Reshaping a nanobody against an Enterococcus faecium ribonuclease H family protein

The surface this nanobody covers is mostly a set of beta strands, with neighboring helices and loops at its margins. It belongs to a ribonuclease H family protein from Enterococcus faecium, and the sequence shown may be just one domain. Every structure and binding effect described here is a computed prediction, and none has been measured.

Target: MIVWLCTDASFREKSHVCGIGCQVLVGGKQYQWSTYEKDVYTSQQAETLALYYGIKRVMNEFGAKDTVLVIKSDNNSLVWRINELIDDVDLPLTNLEQRIILMMRKFKMCGLAWHARENNRCADNLARQGIQKYFKDQNKKRA

Starting nanobody: EVQLVESGGGLVQAGGSLRLSCVASGITIKDDAMAWYRQPPGNERDWVATIARDEANYADSVKGRFTVSRDNAKNTLYLQMNSLEPEDTATYYCWDFRYRIWGQGTLVTVSS

Predicted starting complex, target first:
Amino acid sequence: MIVWLCTDASFREKSHVCGIGCQVLVGGKQYQWSTYEKDVYTSQQAETLALYYGIKRVMNEFGAKDTVLVIKSDNNSLVWRINELIDDVDLPLTNLEQRIILMMRKFKMCGLAWHARENNRCADNLARQGIQKYFKDQNKKRA
Amino acid sequence: EVQLVESGGGLVQAGGSLRLSCVASGITIKDDAMAWYRQPPGNERDWVATIARDEANYADSVKGRFTVSRDNAKNTLYLQMNSLEPEDTATYYCWDFRYRIWGQGTLVTVSS
């Protein structure tokens, strides 16, 4: 099967949190996931987390063995970094980056490329919804 | 040698059509995700369309006007461009997701 994945993150520096958005298209059907993650300190970390969650969710929902996974991100730095790590097994990488690379290699074919932010609106909106979920959960704790 | 070579670009009047080709050598593309990108004069490269197996996705600006396809026997990727607009003027590049390589590009100029 073919799975089309778009990911995005919404980083809140002061709160050390990111919202994560994942849009998936499979066989003419759309799947959308939105969440948040705490203890996030950079925009790059946030985007890397979004990629990780997106790939992991696709693997869990659809499997990897017979799946062609096509990933788009509007973050050029992330795309360049991950593609560099795939090409050079000797480069030092973080534990999160290693998990991403190991998952990507389990697919029949997995590719990551850049696209303009205008083509990533759904994932962006889902990432913003993740932030809204975080603040709603914080308000419940105060109440 | 691993190479992608685009062709089929040229000058066309608005409303016209062109078919671009991307011939791969040194690799077999049938199982690869492949994409078309374009670079308008003075601007950055921008995504146009991606094909994987028999499915394709398109940028909103080209949906309904452009069609990506491939001929596995010829190891060739195609972009059929209809209802061309001056804003479609760009150098068009093909991209292979597995090998992460670009072609040299082919120039499309759409006159009003």

Residues are numbered sequentially along each chain, with no antibody numbering scheme. In the starting model, the binder's CDR2 loop lies over target I2, W4 and K72, while A33 in CDR1 meets target M109. In CDR3, F97 rests on target V70, M109 and G111 through A113, and R100 reaches a helix. Framework residues Y37 and W47 contact the target around W114 and H115. Each mutant carries one swap in the binder and is compared with the parent, meaning the best design so far.

What does A33I do in CDR1? Predicted affinity rises. Alanine touches only target M109, whereas isoleucine also reaches V68 and V70. Although binder F97 loses its own contact with V70, the larger side chain probably fills this hydrophobic patch more completely. The mutant becomes the parent.

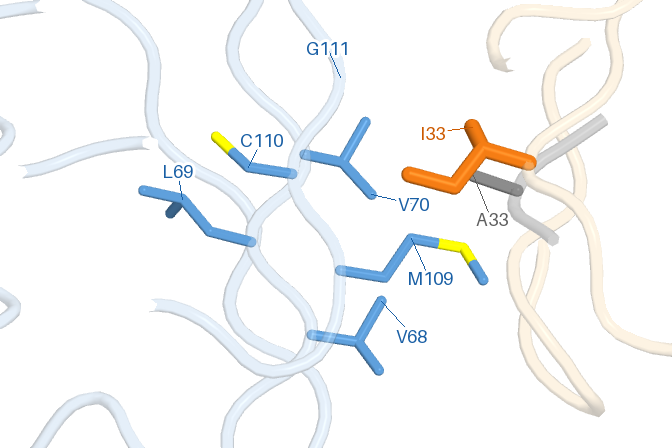
A33I beside target V68, V70 and M109, with the old side chain gray, the new one orange and target residues blue, as in all the close-ups. Only one of the repeated predictions is pictured each time, with dashes for its possible hydrogen bonds; only those that persist from model to model count as bonds in the text.

How does R100E fare in CDR3? Predicted affinity falls sharply, and the mutant cannot be placed reliably on the target. The parent's arginine lies against target N83 and forms a salt bridge with D87. Glutamate would remove that pairing and bring two negative charges together, a likely reason for the loss. R100 stays.

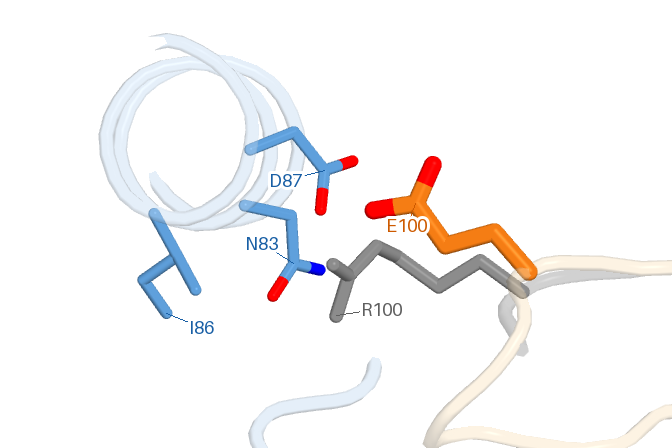
R100E, laid onto the parent's pose, with target N83, I86 and D87.

What follows from D32Q in CDR1? Predicted affinity is about the same. Aspartate and glutamine both only graze target M109. Elsewhere, binder T50 gains a hydrogen bond to target K72 and F97 regains target V70, but these shifts bring no clear benefit. The parent keeps D32.

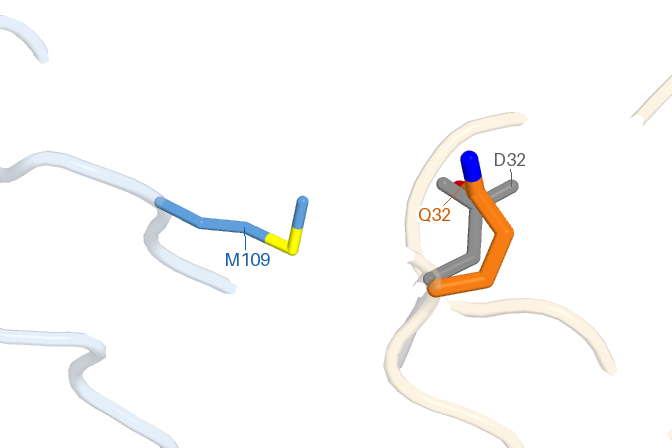
D32Q near target M109.

What happens with I33T? Predicted affinity is much lower, and the model settles on no dependable binding position. Isoleucine covers target V68, V70 and M109. Threonine is also branched, but it is shorter and carries a hydroxyl group, which probably suits these nonpolar neighbors poorly. The swap is dropped.

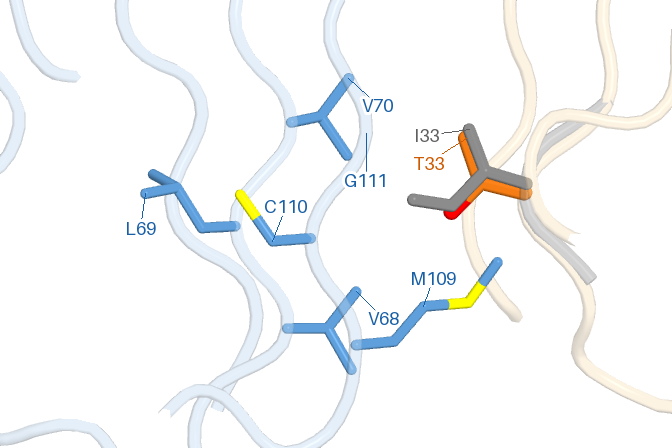
I33T with target V68, V70 and M109.

And I33V, at the same position? Predicted affinity falls, though less steeply than with threonine. Valine holds on to target V70 and M109 but no longer reaches V68. Valine and threonine are similar in shape, so the comparison suggests that nonpolar character matters here, with isoleucine's extra carbon adding useful reach. I33 stays.

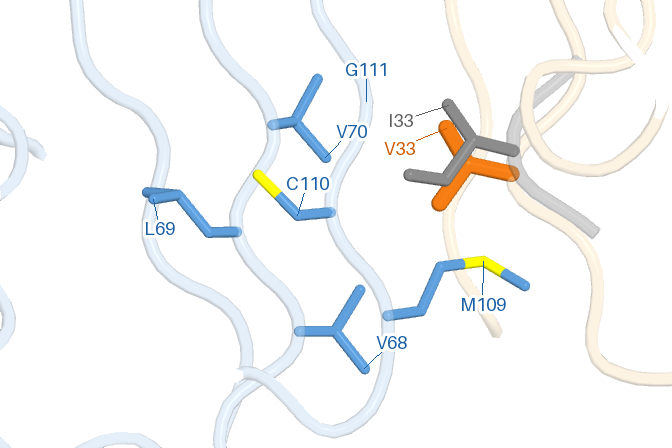
I33V with target V68, V70 and M109.

What is the effect of T50I in CDR2? Predicted affinity is higher. Threonine in the parent contacts target W4, while isoleucine touches W4, V70 and K72. Binder N57 also gains a hydrogen bond to K72. The likely benefit is fuller hydrophobic contact with the strands, perhaps helped by that neighboring bond. This mutant, carrying A33I/T50I, is the new parent.

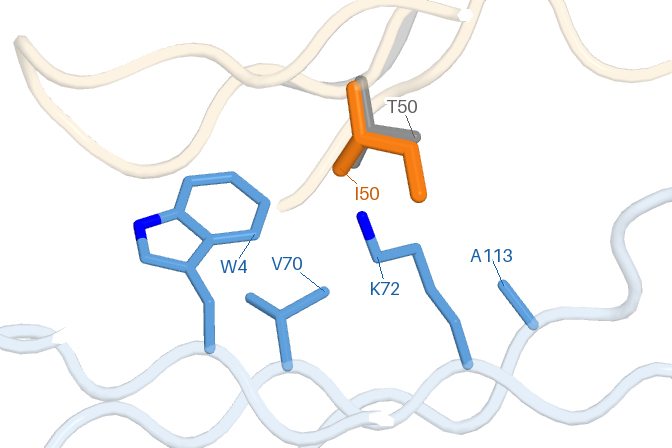
T50I among target W4, V70, K72 and A113.

How does the CDR2 swap E55L turn out? Predicted affinity falls a long way, leaving no trustworthy model of the complex. Glutamate lies against target I2 and W4 and forms a hydrogen bond to W4. Leucine could offer nonpolar contact, but its side chain cannot accept a hydrogen bond from the tryptophan's ring NH, which may explain the loss. E55 is retained.

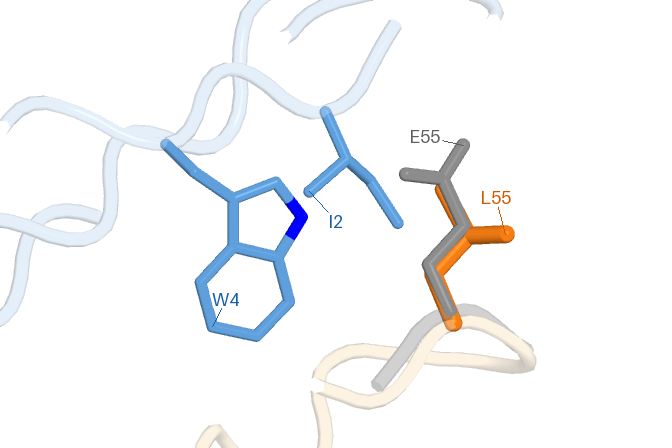
E55L beside target I2 and W4.

What about A56S, one residue along? Predicted affinity hardly moves. Alanine has only a glancing contact with target W4, and so does serine, whose hydroxyl finds no new partner on the target. The parent is unchanged.

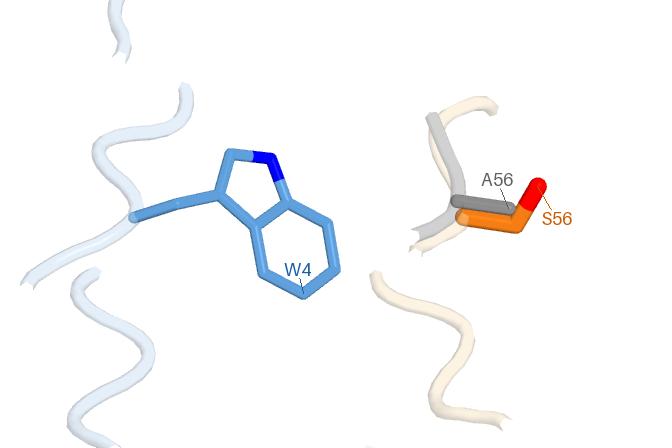
A56S near target W4.

Where does I33K lead? Predicted affinity is far lower, and how the mutant would sit on the target is uncertain. In the current parent, isoleucine nestles against target V68, V70, M109 and C110. Lysine has the length to reach them, but it would bring a charge into a nonpolar patch, probably at a high cost in lost hydration. Isoleucine remains.

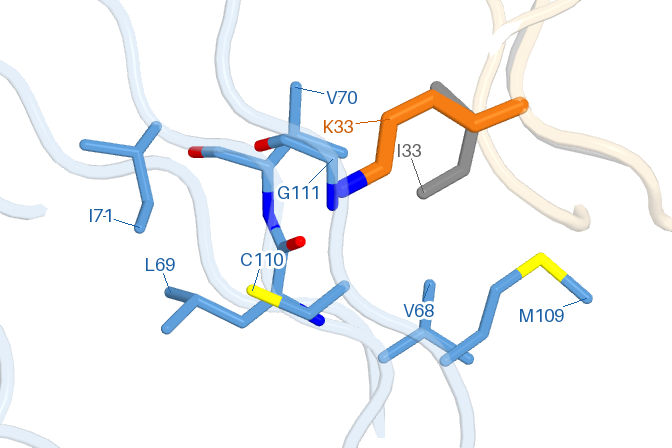
I33K, laid onto the parent's pose, with target V68, V70, M109 and C110.

What comes of E55D? Predicted affinity is lower. Aspartate keeps the negative charge, the hydrogen bond and the contact with target W4, but it loses target I2. This loss is milder than leucine's, which suggests that the carboxylate does important work and that glutamate's extra methylene adds to it by reaching I2. The parent keeps glutamate.

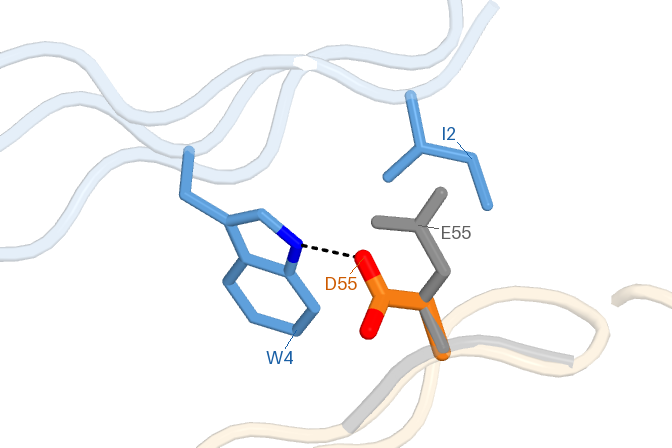
E55D beside target I2 and W4.

How does R53Y behave in CDR2? Predicted affinity stays roughly level. Arginine touches target I2 and sits near the like charge of target K108. Tyrosine keeps I2, adds target V68 and replaces the possible repulsion with a hydrogen bond to K108. These contacts look more favorable, so they do not explain the flat result. The swap is not carried forward.

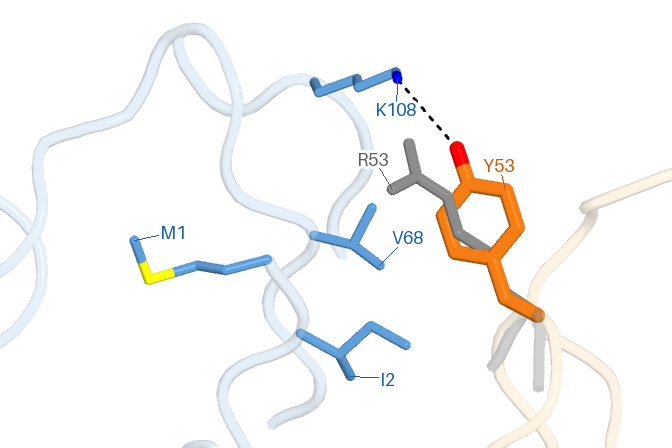
R53Y with target M1, I2, V68 and K108.

What does A59P do? Predicted affinity is essentially unchanged. Either residue only brushes target N119. Around it, binder D46 gains contact with target W114, while Y37 loses its hydrogen bond to the W114 backbone and W47 loses contact with N119. These changes may offset one another or simply matter little. A59 stays.

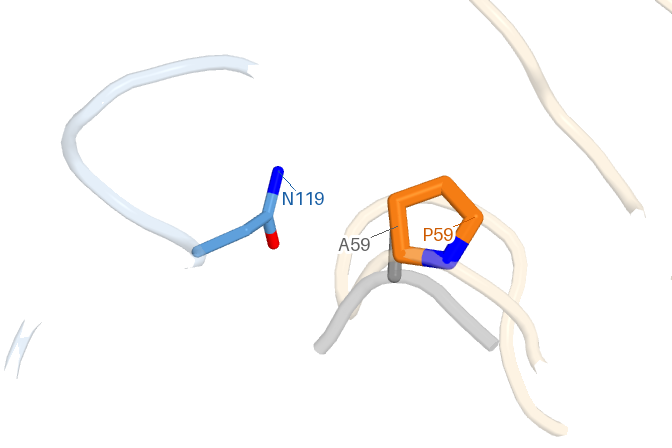
A59P near target N119.

What is the result of E55Y? Predicted affinity drops steeply, and no convincing bound arrangement emerges. The glutamate's contacts with target I2 and W4 are again at stake. Tyrosine can form hydrogen bonds, but its bulky ring would hold the hydroxyl in a different place from the carboxylate, and it probably cannot reproduce the fit to W4. The swap is set aside.

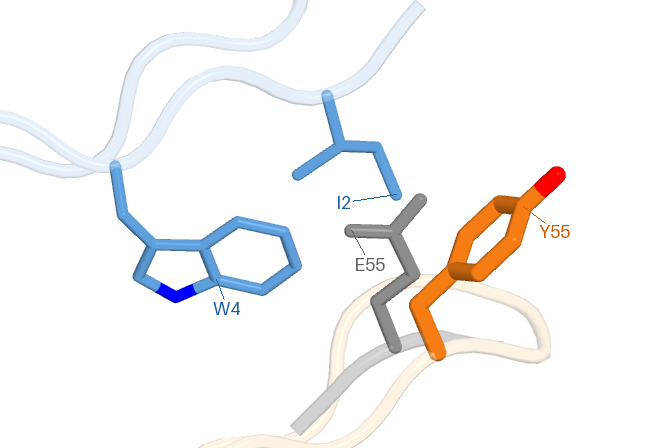
E55Y beside target I2 and W4.

How does R53K compare with the parent? Predicted affinity is much the same. Lysine, like arginine, touches target I2 and places a positive charge near K108. Together with the tyrosine mutant, this suggests that the position tolerates different large side chains and that the nearby like charge costs little. R53 remains.

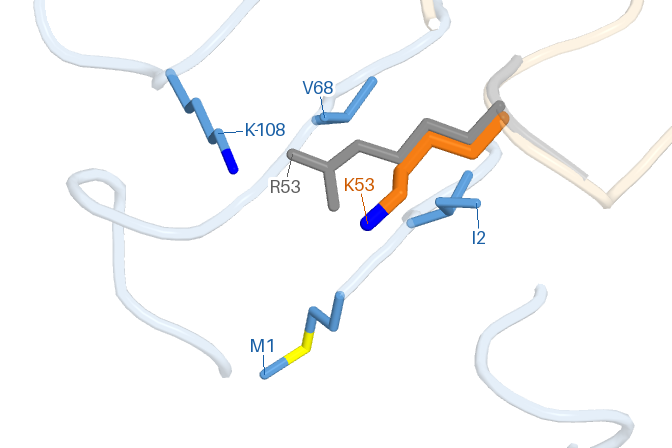
R53K with target M1, I2, V68 and K108.

What happens with D31H in CDR1? Predicted affinity is much lower. Both side chains make only marginal contact with target M109, and elsewhere binder D46 and A52 actually gain contacts, with target W114 and I2 respectively. The contacts do not account for the loss. An effect on loop shape or overall charge is possible but unproven. D31 is kept.

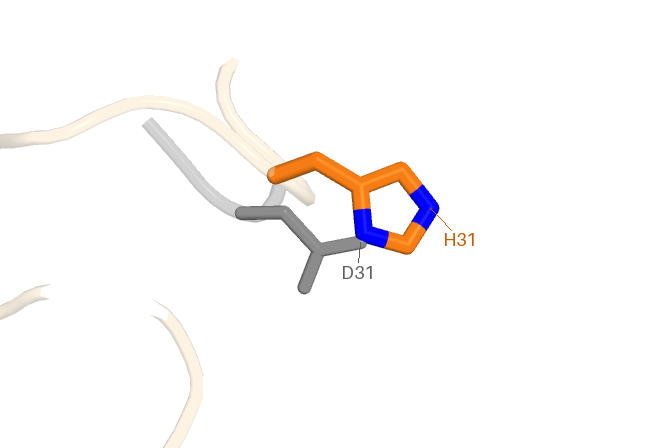
D31H, with no target residue close enough to be drawn.

What does N57Q bring to CDR2? Predicted affinity rises. Asparagine and glutamine both rest against target W4 and form a hydrogen bond to K72, so the contacts alone do not explain the gain. The longer side chain may let the same amide meet its partners with better geometry. The swap is carried forward.

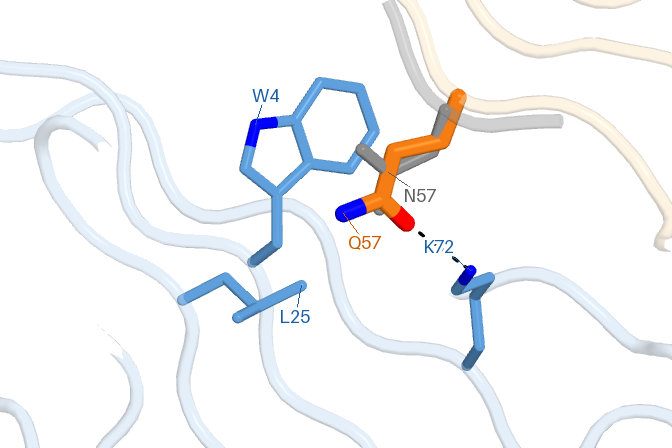
N57Q with target W4, L25 and K72.

The best design overall is A33I/T50I/N57Q. Its predicted affinity is much higher than that of the starting nanobody, and its interface is modelled with confidence.

Final nanobody: EVQLVESGGGLVQAGGSLRLSCVASGITIKDDIMAWYRQPPGNERDWVAIIARDEAQYADSVKGRFTVSRDNAKNTLYLQMNSLEPEDTATYYCWDFRYRIWGQGTLVTVSS

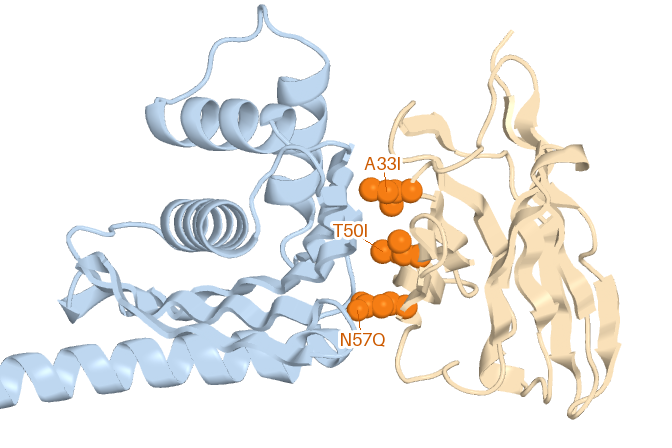
The whole final complex, with the target pale blue, the binder pale orange and the side chains that differ from the start as orange spheres.

For this target, the predictions favor hydrophobic cover over the strands, with well-placed polar groups alongside. Isoleucine is the best residue tried at binder position 33, facing target V68, V70, M109 and C110, and it also outperforms threonine at 50, facing W4, V70 and K72. Position 55 favors glutamate, which both bonds to target W4 and reaches I2. Position 57 favors glutamine against target W4 and K72, and position 100 favors arginine paired with target D87.

In the final model, binder F97 covers target G111 through A113, and Y37, D46, W47 and D60 contact the region from target W114 to N119. None of these binder residues is swapped, so their preferences are unknown. Positions 32, 53, 56 and 59 tolerate the swaps tried without gaining from them. The predictions argue against shorter, polar or charged side chains at 33, against leucine, tyrosine or aspartate at 55, and against a negative charge at 100. They also disfavor histidine at 31, even though that position has so little contact with the target.